# Substitutions in a nanobody against a Bacteroidales protein

The target was a carboxypeptidase-like regulatory domain-containing protein from Bacteroidales.

Target sequence: MLFEINMKLSSCPWKLWYACSCISAIVCLSCSKDNDYEIYAELRGTVTDYNSGLPLGNTSIVLSPSNHTVLTESDGTFIFKNLDAQQYTLTVQKSGYYPNRKTVTAVSGESTEVNIPLTQIEP

Starting nanobody, numbered sequentially along the chain: QVQLQESGGGLVQAGGSLRLSCAASGRTFSLLSMGWFRQAPGKEREFVTAIDLIFGDTNYADSVKGRFTISRDNAKNTAYLQMNSLKPEDTAVYYCAGGRNINLSSAEDYDYWGQGTQVTVSS

Predicted starting complex, target first:
């Protein structure tokens, strides 16, 4: 009575089937899990002062629609890990600067670089 | 350094409409958001709505969603509050507020305030 296992094992891409001969649906769940797991995306980059080119630390970045939020490091860098592959809008804000917004597509299994300049508010 | 002046308040019957205006003057280049708060007698000042002046994003208190609409005219440095389907519980002094950041929802985040305009909704 291995009809379900046989069917699932024929769709497994690997000889792992021999190692997964632990009986029953657990083997099929492992193959299904491998085929069905999300390959997460990353977004990373830097925030800089537009005029000087210097990095901007402690700068807020909010993703839409997920609402993930990070602050840039002192070297102006940021990273968003474990994202679903989709289009995101980054809203970047630092006191004394005009906010900026950039739309990017996060791609499964990739780390997409995005760099965002901010312009100081004139006194 | 930024002055805010409300207008358009008054007495209206329940179910009626009013449009409030808030004109900003002075050093308006630093003004990144405008919003409305209201205060009924014996109650704390509560958030009504806000709009960011960079991207045009709006936010509304649940109690006014679908009835109130905020808009802006950047050329005139003016925000408008269209209030429809007014109820007696909308009776309050309405205050215009201005902020130097976006995504502001708490009164403490706003830097500039108008003097207020009375809205009275009769039953």
């Amino acid at each position: 009575m291995l009809f379900e296992i046989n069917m699932k094992l024929s769709s497994c891409p690997w000889k792992l089937w021999y190692a997964c001969s632990c009986i029953s649906a657990i083997v099929c769940l492992s193959c299904s899990k491998d085929n069905d797991y999300e390959i997460y995306a990353e977004l990373r980059g830097t925030v800089t002062d537009y005029n000087s080119g210097l990095p901007l630390g402690n700068t807020s970045i909010v993703l839409s629609p997920s609402n993930h939020t990070v602050l840039t490091e002192s070297d102006g860098t940021f990273i968003f890990k474990n994202l679903d592959a989709q289009q995101y809008t980054l809203t970047v804000q630092k006191s004394g600067y005009y906010p900026n917004r950039k739309t990017v597509t996060a791609v499964s299994g990739e780390s997409t670089e995005v760099n965002i300049p901010l312009t100081q508010i004139e006194p | 350094q930024v002055q805010l002046q409300e207008s358009g308040g008054g007495l209206v019957q329940a179910g009626g409409s009013l449009r409030l205006s808030c004109a900003a003057s002075g050093r308006t280049f630093s003004l990144l958001s405008m919003g409305w708060f209201r205060q009924a007698p014996g109650k704390e000042r509560e958030f009504v709505t806000a709009i960011d002046l960079i991207f045009g994003d709006t936010n509304y208190a649940d109690s006014v969603k679908g009835r109130f609409t905020i808009s802006r005219d950047n050329a005139k440095n003016t925000a408008y509050l269209q209030m429809n389907s007014l109820k007696p519980e909308d009776t309050a002094v309405y205050y215009c507020a201005g902020g130097r950041n976006i995504n502001l929802s708490s009164a403490e985040d706003y830097d500039y305030w108008g003097q207020g305009t009375q809205v009275t909704v009769s039953s």

All structures and binding changes came from computation, not measurement.

## Round 1: D57E, S105D

The binder's Asp57, in CDR2, formed a salt bridge with target Arg101, while its Ser105, in CDR3, had no stable contact. The variant was predicted to greatly underperform the starting design, which remained the running best. It could not be placed reliably. Glutamate's extra length may have spoiled the bridge, though S105D could also have contributed.

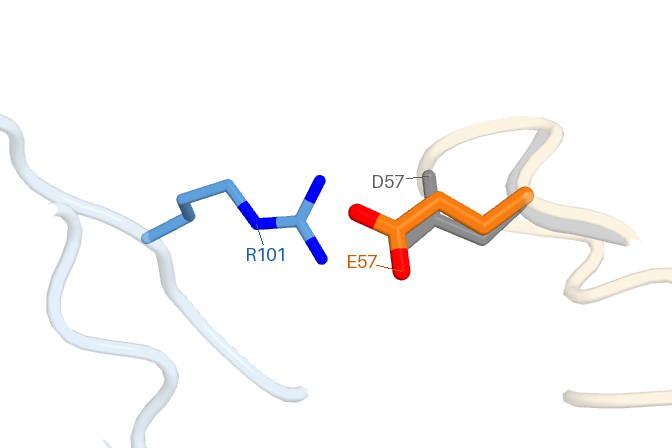
D57E laid onto the earlier pose, with the old side chain gray, the new one orange and target Arg101 blue. Only one of the repeated predictions is pictured each time, with dashes for its possible hydrogen bonds; the text goes by what most predictions agree on, which may be fewer bonds.

## Round 2: I54W, F55I, N101Q

In CDR2, binder Ile54 lay against target Pro99, and binder Phe55 covered target Pro99, Asn100 and Arg101. Binder Asn101 grazed target Gln93 and Ser95. Against the running best, the computed outcome was strongly negative for binding. No dependable pose emerged; shifting bulk between the CDR2 positions perhaps upset their fit around the proline.

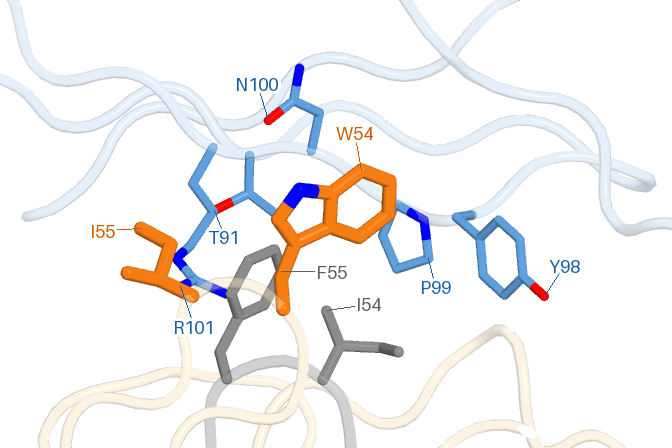
I54W and F55I beside target Pro99, Asn100 and Arg101.

## Round 3: R27L, F29G, L32A, D57K

In the binder's CDR1, Arg27 brushed target Pro123, Phe29 rested on target Ile121, Glu122 and Pro123, and Leu32 met target Tyr98 and Ile121. Binder Asp57 paired with target Arg101. The modelled interaction lost much strength against the running best. Its geometry was unresolved, but lost nonpolar surface and a lysine facing arginine were plausible causes.

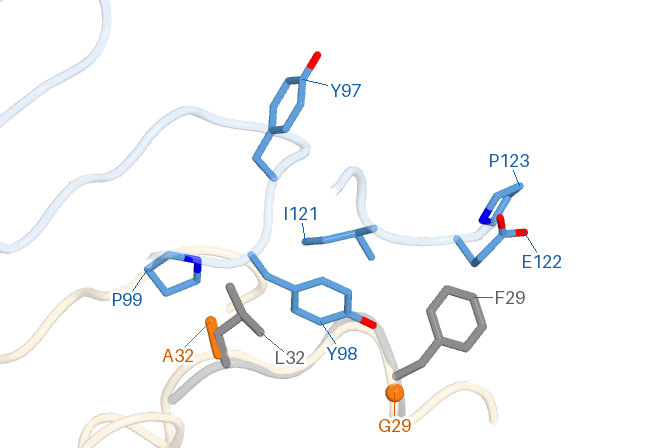
F29G and L32A on the earlier pose, near target Tyr98, Ile121, Glu122 and Pro123.

## Round 4: F29R, S30R, E108S

Binder Phe29 lay along target Ile121 to Pro123, binder Ser30 skimmed that isoleucine, and binder Glu108 had no lasting contact. In predicted binding, the set was an improvement and became the running best.

The new Arg29 formed a salt bridge with target Glu122, while binder Arg30 only grazed target Gly96 and Ile121. Binder Leu32 traded target Tyr98 for Pro99. Charge pairing probably helped, although no substitution was tested alone.

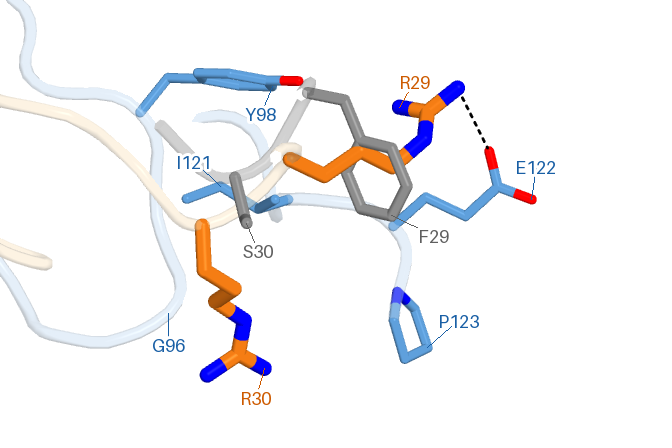
F29R and S30R near target Gly96, Ile121 and Glu122.

## Round 5: R29G, R30S, D57E, N103R

Binder Arg29 and Asp57 bridged to target Glu122 and Arg101, respectively. Binder Arg30 brushed target Gly96 and Ile121, and binder Asn103 had no steady partner. The variant was flagged in prediction as probably far looser than the running best. Its placement was uncertain; disturbing both salt bridges together may have been costly.

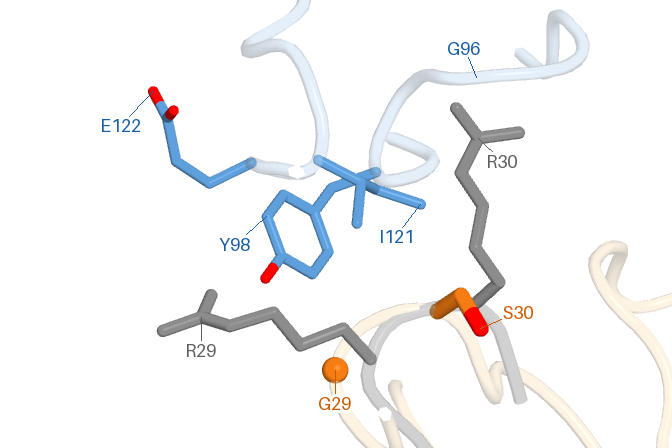
R29G and R30S near target Gly96, Ile121 and Glu122.

## Round 6: I54D, F55L, I102D

Binder Ile54, Phe55 and Ile102 gathered around target Pro99, with Ile102 also making a backbone hydrogen bond to target Gln93. The variant was predicted to be a much worse binder than the running best. No trustworthy pose resulted. Carboxylates are costly to bury, so aspartates probably suited the nonpolar proline ring poorly.

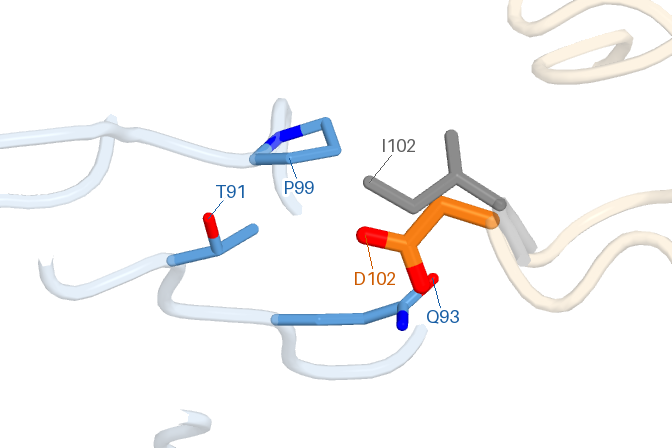
I102D on the earlier pose, with target Thr91, Gln93 and Pro99.

## Round 7: N101K, N103F

In CDR3, binder Asn101 now rested against target Gln93, while binder Asn103 still lacked a partner. This pair outperformed the running best in the computation and was carried forward.

The new Lys101 only skimmed target Gln93, but binder Phe103 settled onto target Val62 and Thr91. Covering the methyl groups of these strand residues with an aromatic ring was a plausible source of the gain, though the lysine's share could not be separated.

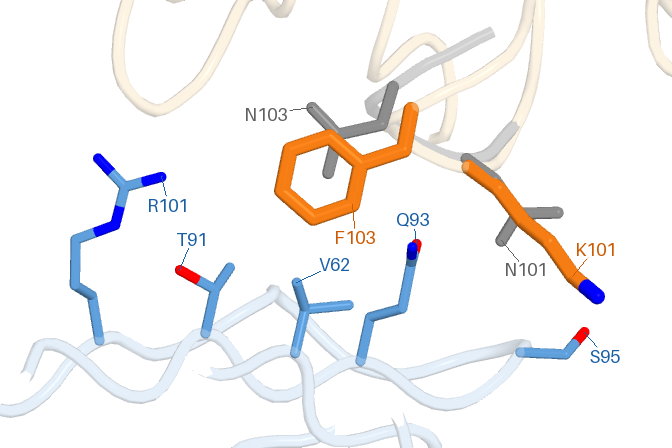
N103F and N101K with target Val62, Thr91 and Gln93.

## Round 8: R29D, R30S, L32V

Binder Arg29 now hydrogen-bonded to the backbone of target Glu122 and Pro123. Binder Arg30 leaned on target Ile121, and binder Leu32 spanned target Pro99 and Ile121. The computed outcome was sharply negative for binding relative to the running best.

The new Asp29 made a backbone hydrogen bond to target Tyr98, binder Ser30 scarcely reached target Ile121, and binder Val32 kept only target Pro99. The shorter side chains apparently released the end of the target chain, where the aspartate may also have repelled Glu122.

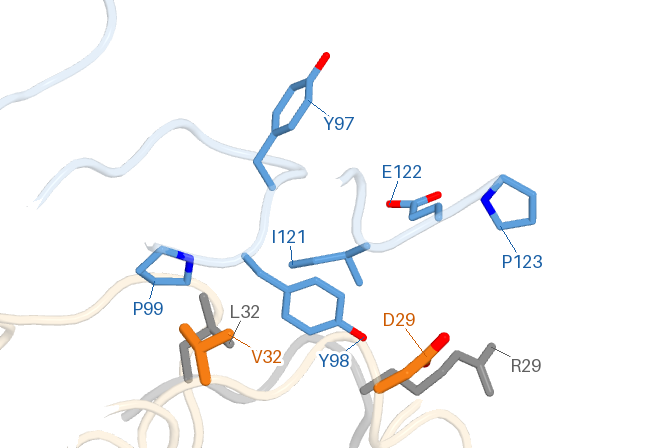
R29D and L32V with target Tyr98, Pro99, Ile121 and Glu122.

## Round 9: R27K, R29K, F55Y, I102S

Binder Arg27 had no stable contact, binder Arg29 held the target's terminal backbone, and binder Phe55 and Ile102 shared target Pro99. The predicted interaction lost considerable strength against the running best. New contacts could not be assigned, but hydroxyl groups perhaps made the cluster around the proline too polar.

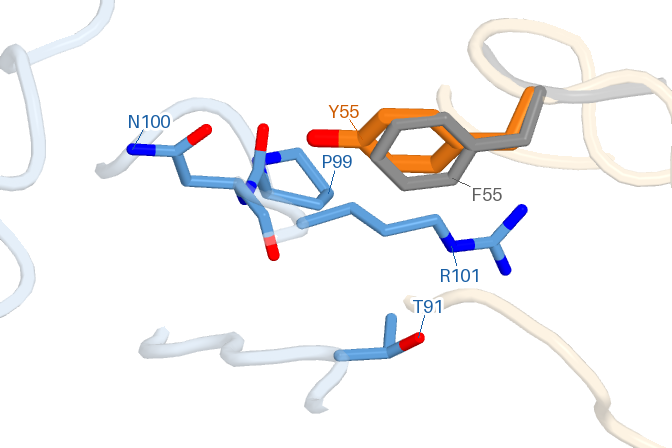
F55Y on the earlier pose, with target Pro99, Asn100 and Arg101.

## Round 10: R30K, F55Y, I102V

Binder Arg30 touched target Ile121, while binder Phe55 and Ile102 pressed on target Pro99. In modelled binding, these substitutions were a large step backward from the running best. No reliable pose explained why such conservative changes cost so much; the site may have tolerated little change in shape.

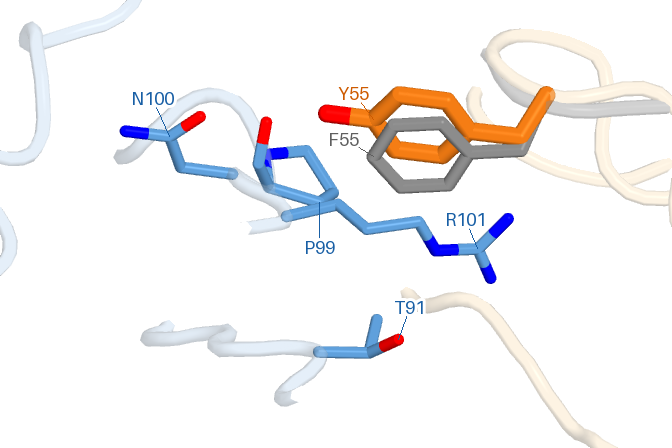
F55Y overlaid on the earlier pose near target Thr91, Pro99 and Arg101.

## Round 11: R29K, L32A, F55L, I102L

Binder Arg29 bonded to the backbone of target Glu122 and Pro123, and binder Leu32, Phe55 and Ile102 all met target Pro99. Prediction flagged the variant as probably much looser than the running best. It found no convincing placement. The three packing positions stayed nonpolar, hinting that hydrophobicity alone was insufficient, although R29K confounded that reading.

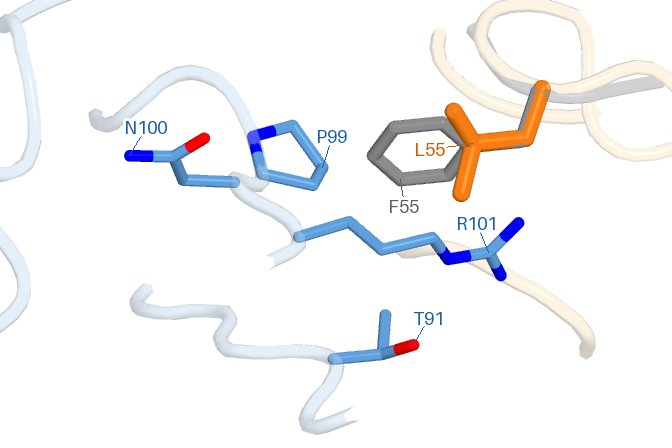
F55L on the earlier pose, with target Pro99, Asn100 and Arg101.

## Round 12: R30K, I54Q, F55L

Binder Arg30 contacted target Ile121, while binder Ile54 and Phe55 together covered target Pro99 to Arg101. The variant was expected to be a far worse binder than the running best. Its contacts were undetermined, but a polar amide and a missing ring could have weakened CDR2 packing.

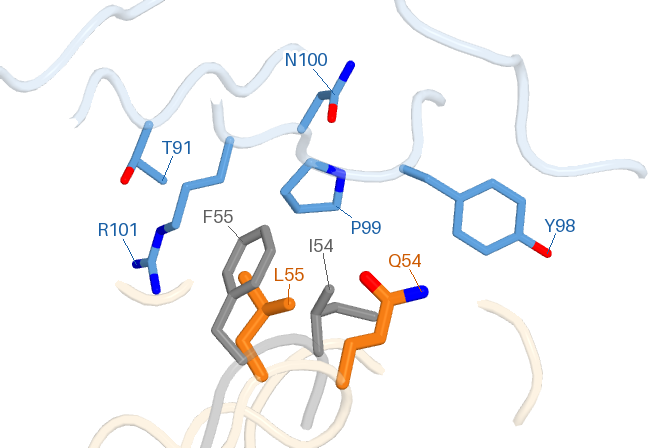
F55L and I54Q on the earlier pose, near target Tyr98, Pro99 and Arg101.

## Round 13: D57A, I102L, F103L

Binder Asp57 paired with target Arg101, binder Ile102 met target Gln93 and Pro99, and binder Phe103 covered target Val62 and Thr91. The set was computed to underperform the running best by a wide margin. No clear pose emerged. Alanine could not form the salt bridge, and the leucines may have fitted less closely.

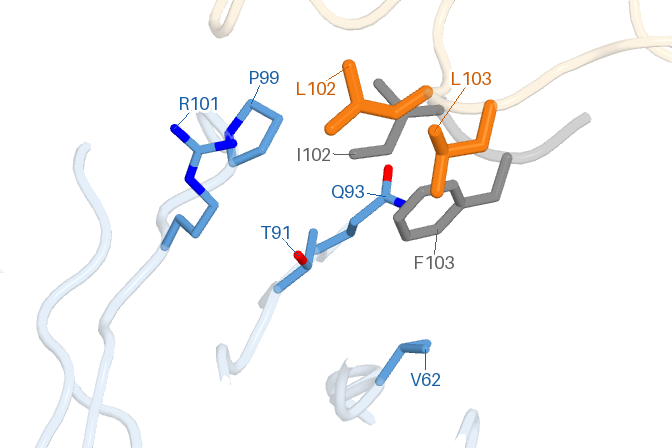
I102L and F103L with target Val62, Thr91, Gln93 and Pro99.

## Round 14: L31I, S33T, D109E, Y110F

The binder's Leu31 and Ser33 in CDR1, and Asp109 and Tyr110 in CDR3, made no steady contact with the target. The computed outcome was positive for binding, and the variant became the running best. The new residues made no steady contact either, so contacts did not explain the gain. An effect on loop shape was one possibility.

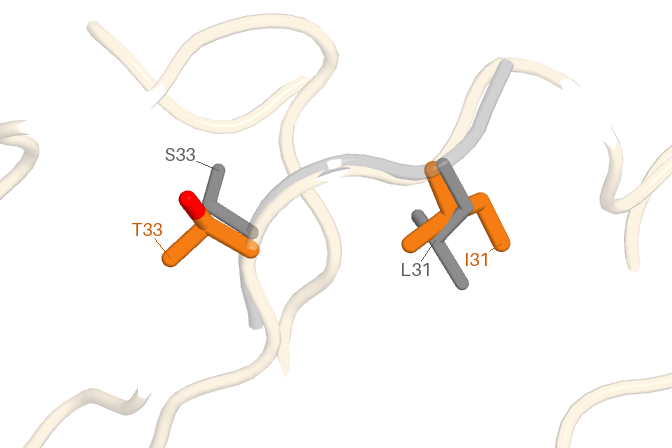
L31I and S33T, with no target residue close enough to draw.

## Round 15: R29Y, I54W, F55W, F103W

Binder Arg29 now bonded to the backbone of target Pro123. Binder Ile54 and Phe55 sat on target Pro99, and binder Phe103 on target Val62 and Thr91. The modelled interaction lost a great deal of strength against the running best. With no dependable pose, crowding by the bulky tryptophans was only a plausible explanation.

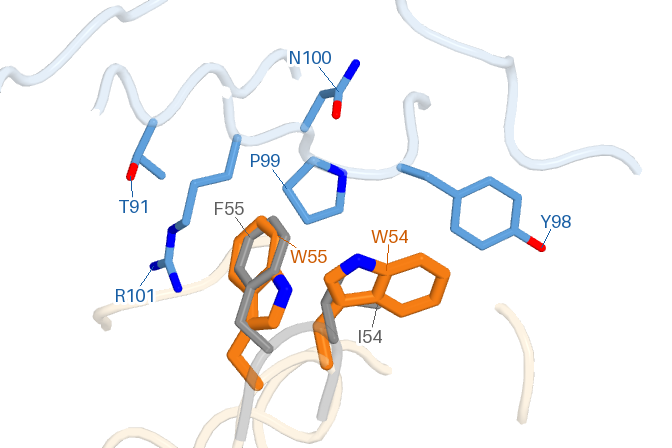
F55W and I54W beside target Pro99, Asn100 and Arg101.

## Round 16: R29G, F55L, I102S, F103L

Binder Arg29 held target Pro123, binder Phe55 and Ile102 shared target Pro99, and binder Phe103 lay over target Val62 and Thr91. In predicted binding, the set was a major step backward from the running best. The variant could not be positioned with confidence; shrinking side chains in all three loops probably removed too much contact surface.

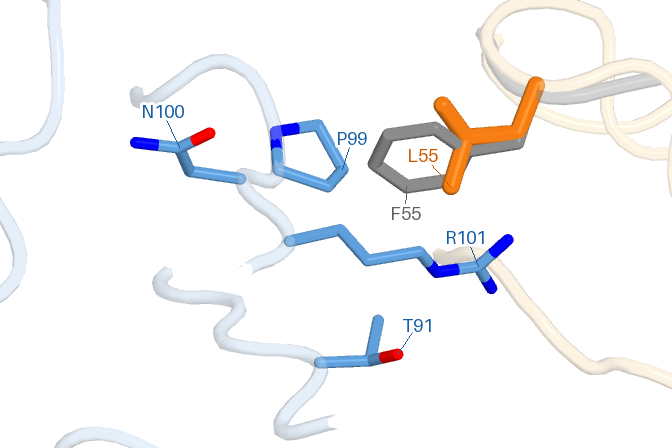
F55L overlaid on the earlier pose near target Pro99, Asn100 and Arg101.

## The overall best design

The best design came from round 14 and carried F29R, S30R, L31I, S33T, N101K, N103F, E108S, D109E and Y110F. It was predicted to bind far better than the starting nanobody, with moderate confidence in its modelled interface.

Final sequence: QVQLQESGGGLVQAGGSLRLSCAASGRTRRILTMGWFRQAPGKEREFVTAIDLIFGDTNYADSVKGRFTISRDNAKNTAYLQMNSLKPEDTAVYYCAGGRKIFLSSASEFDYWGQGTQVTVSS

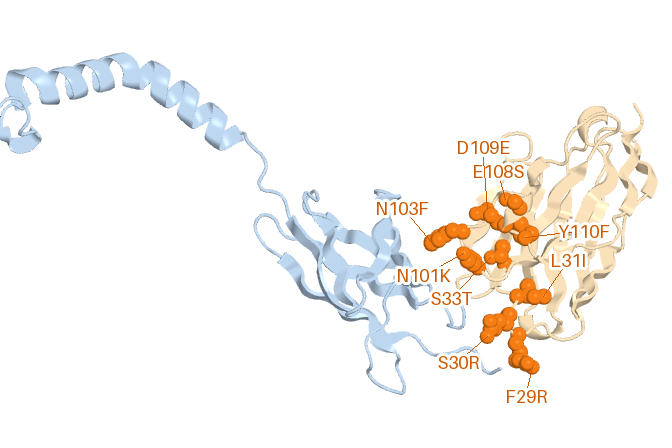
The final complex, with the target pale blue, the binder pale orange and side chains differing from the start as orange spheres.

## What this target wanted from a binder

The predictions favored a nonpolar cluster around target Pro99, formed by binder Leu32, Ile54, Phe55 and Ile102. The leucine also reached target Ile121, the phenylalanine extended over target Asn100 and Arg101, and Ile102 added a backbone hydrogen bond to target Gln93.

Around that cluster, they favored a short acidic side chain at binder position 57 facing target Arg101, phenylalanine at binder position 103 over target Val62 and Thr91, and arginine at binder position 29 as a long hydrogen-bond donor toward target Glu122 and Pro123.

The predictions argued against shrinking, enlarging or adding polarity to the cluster, and against replacing binder Asp57, Arg29 or Phe103, even conservatively. Because substitutions always came in groups, these preferences were inferred from combinations and were not established for any single position.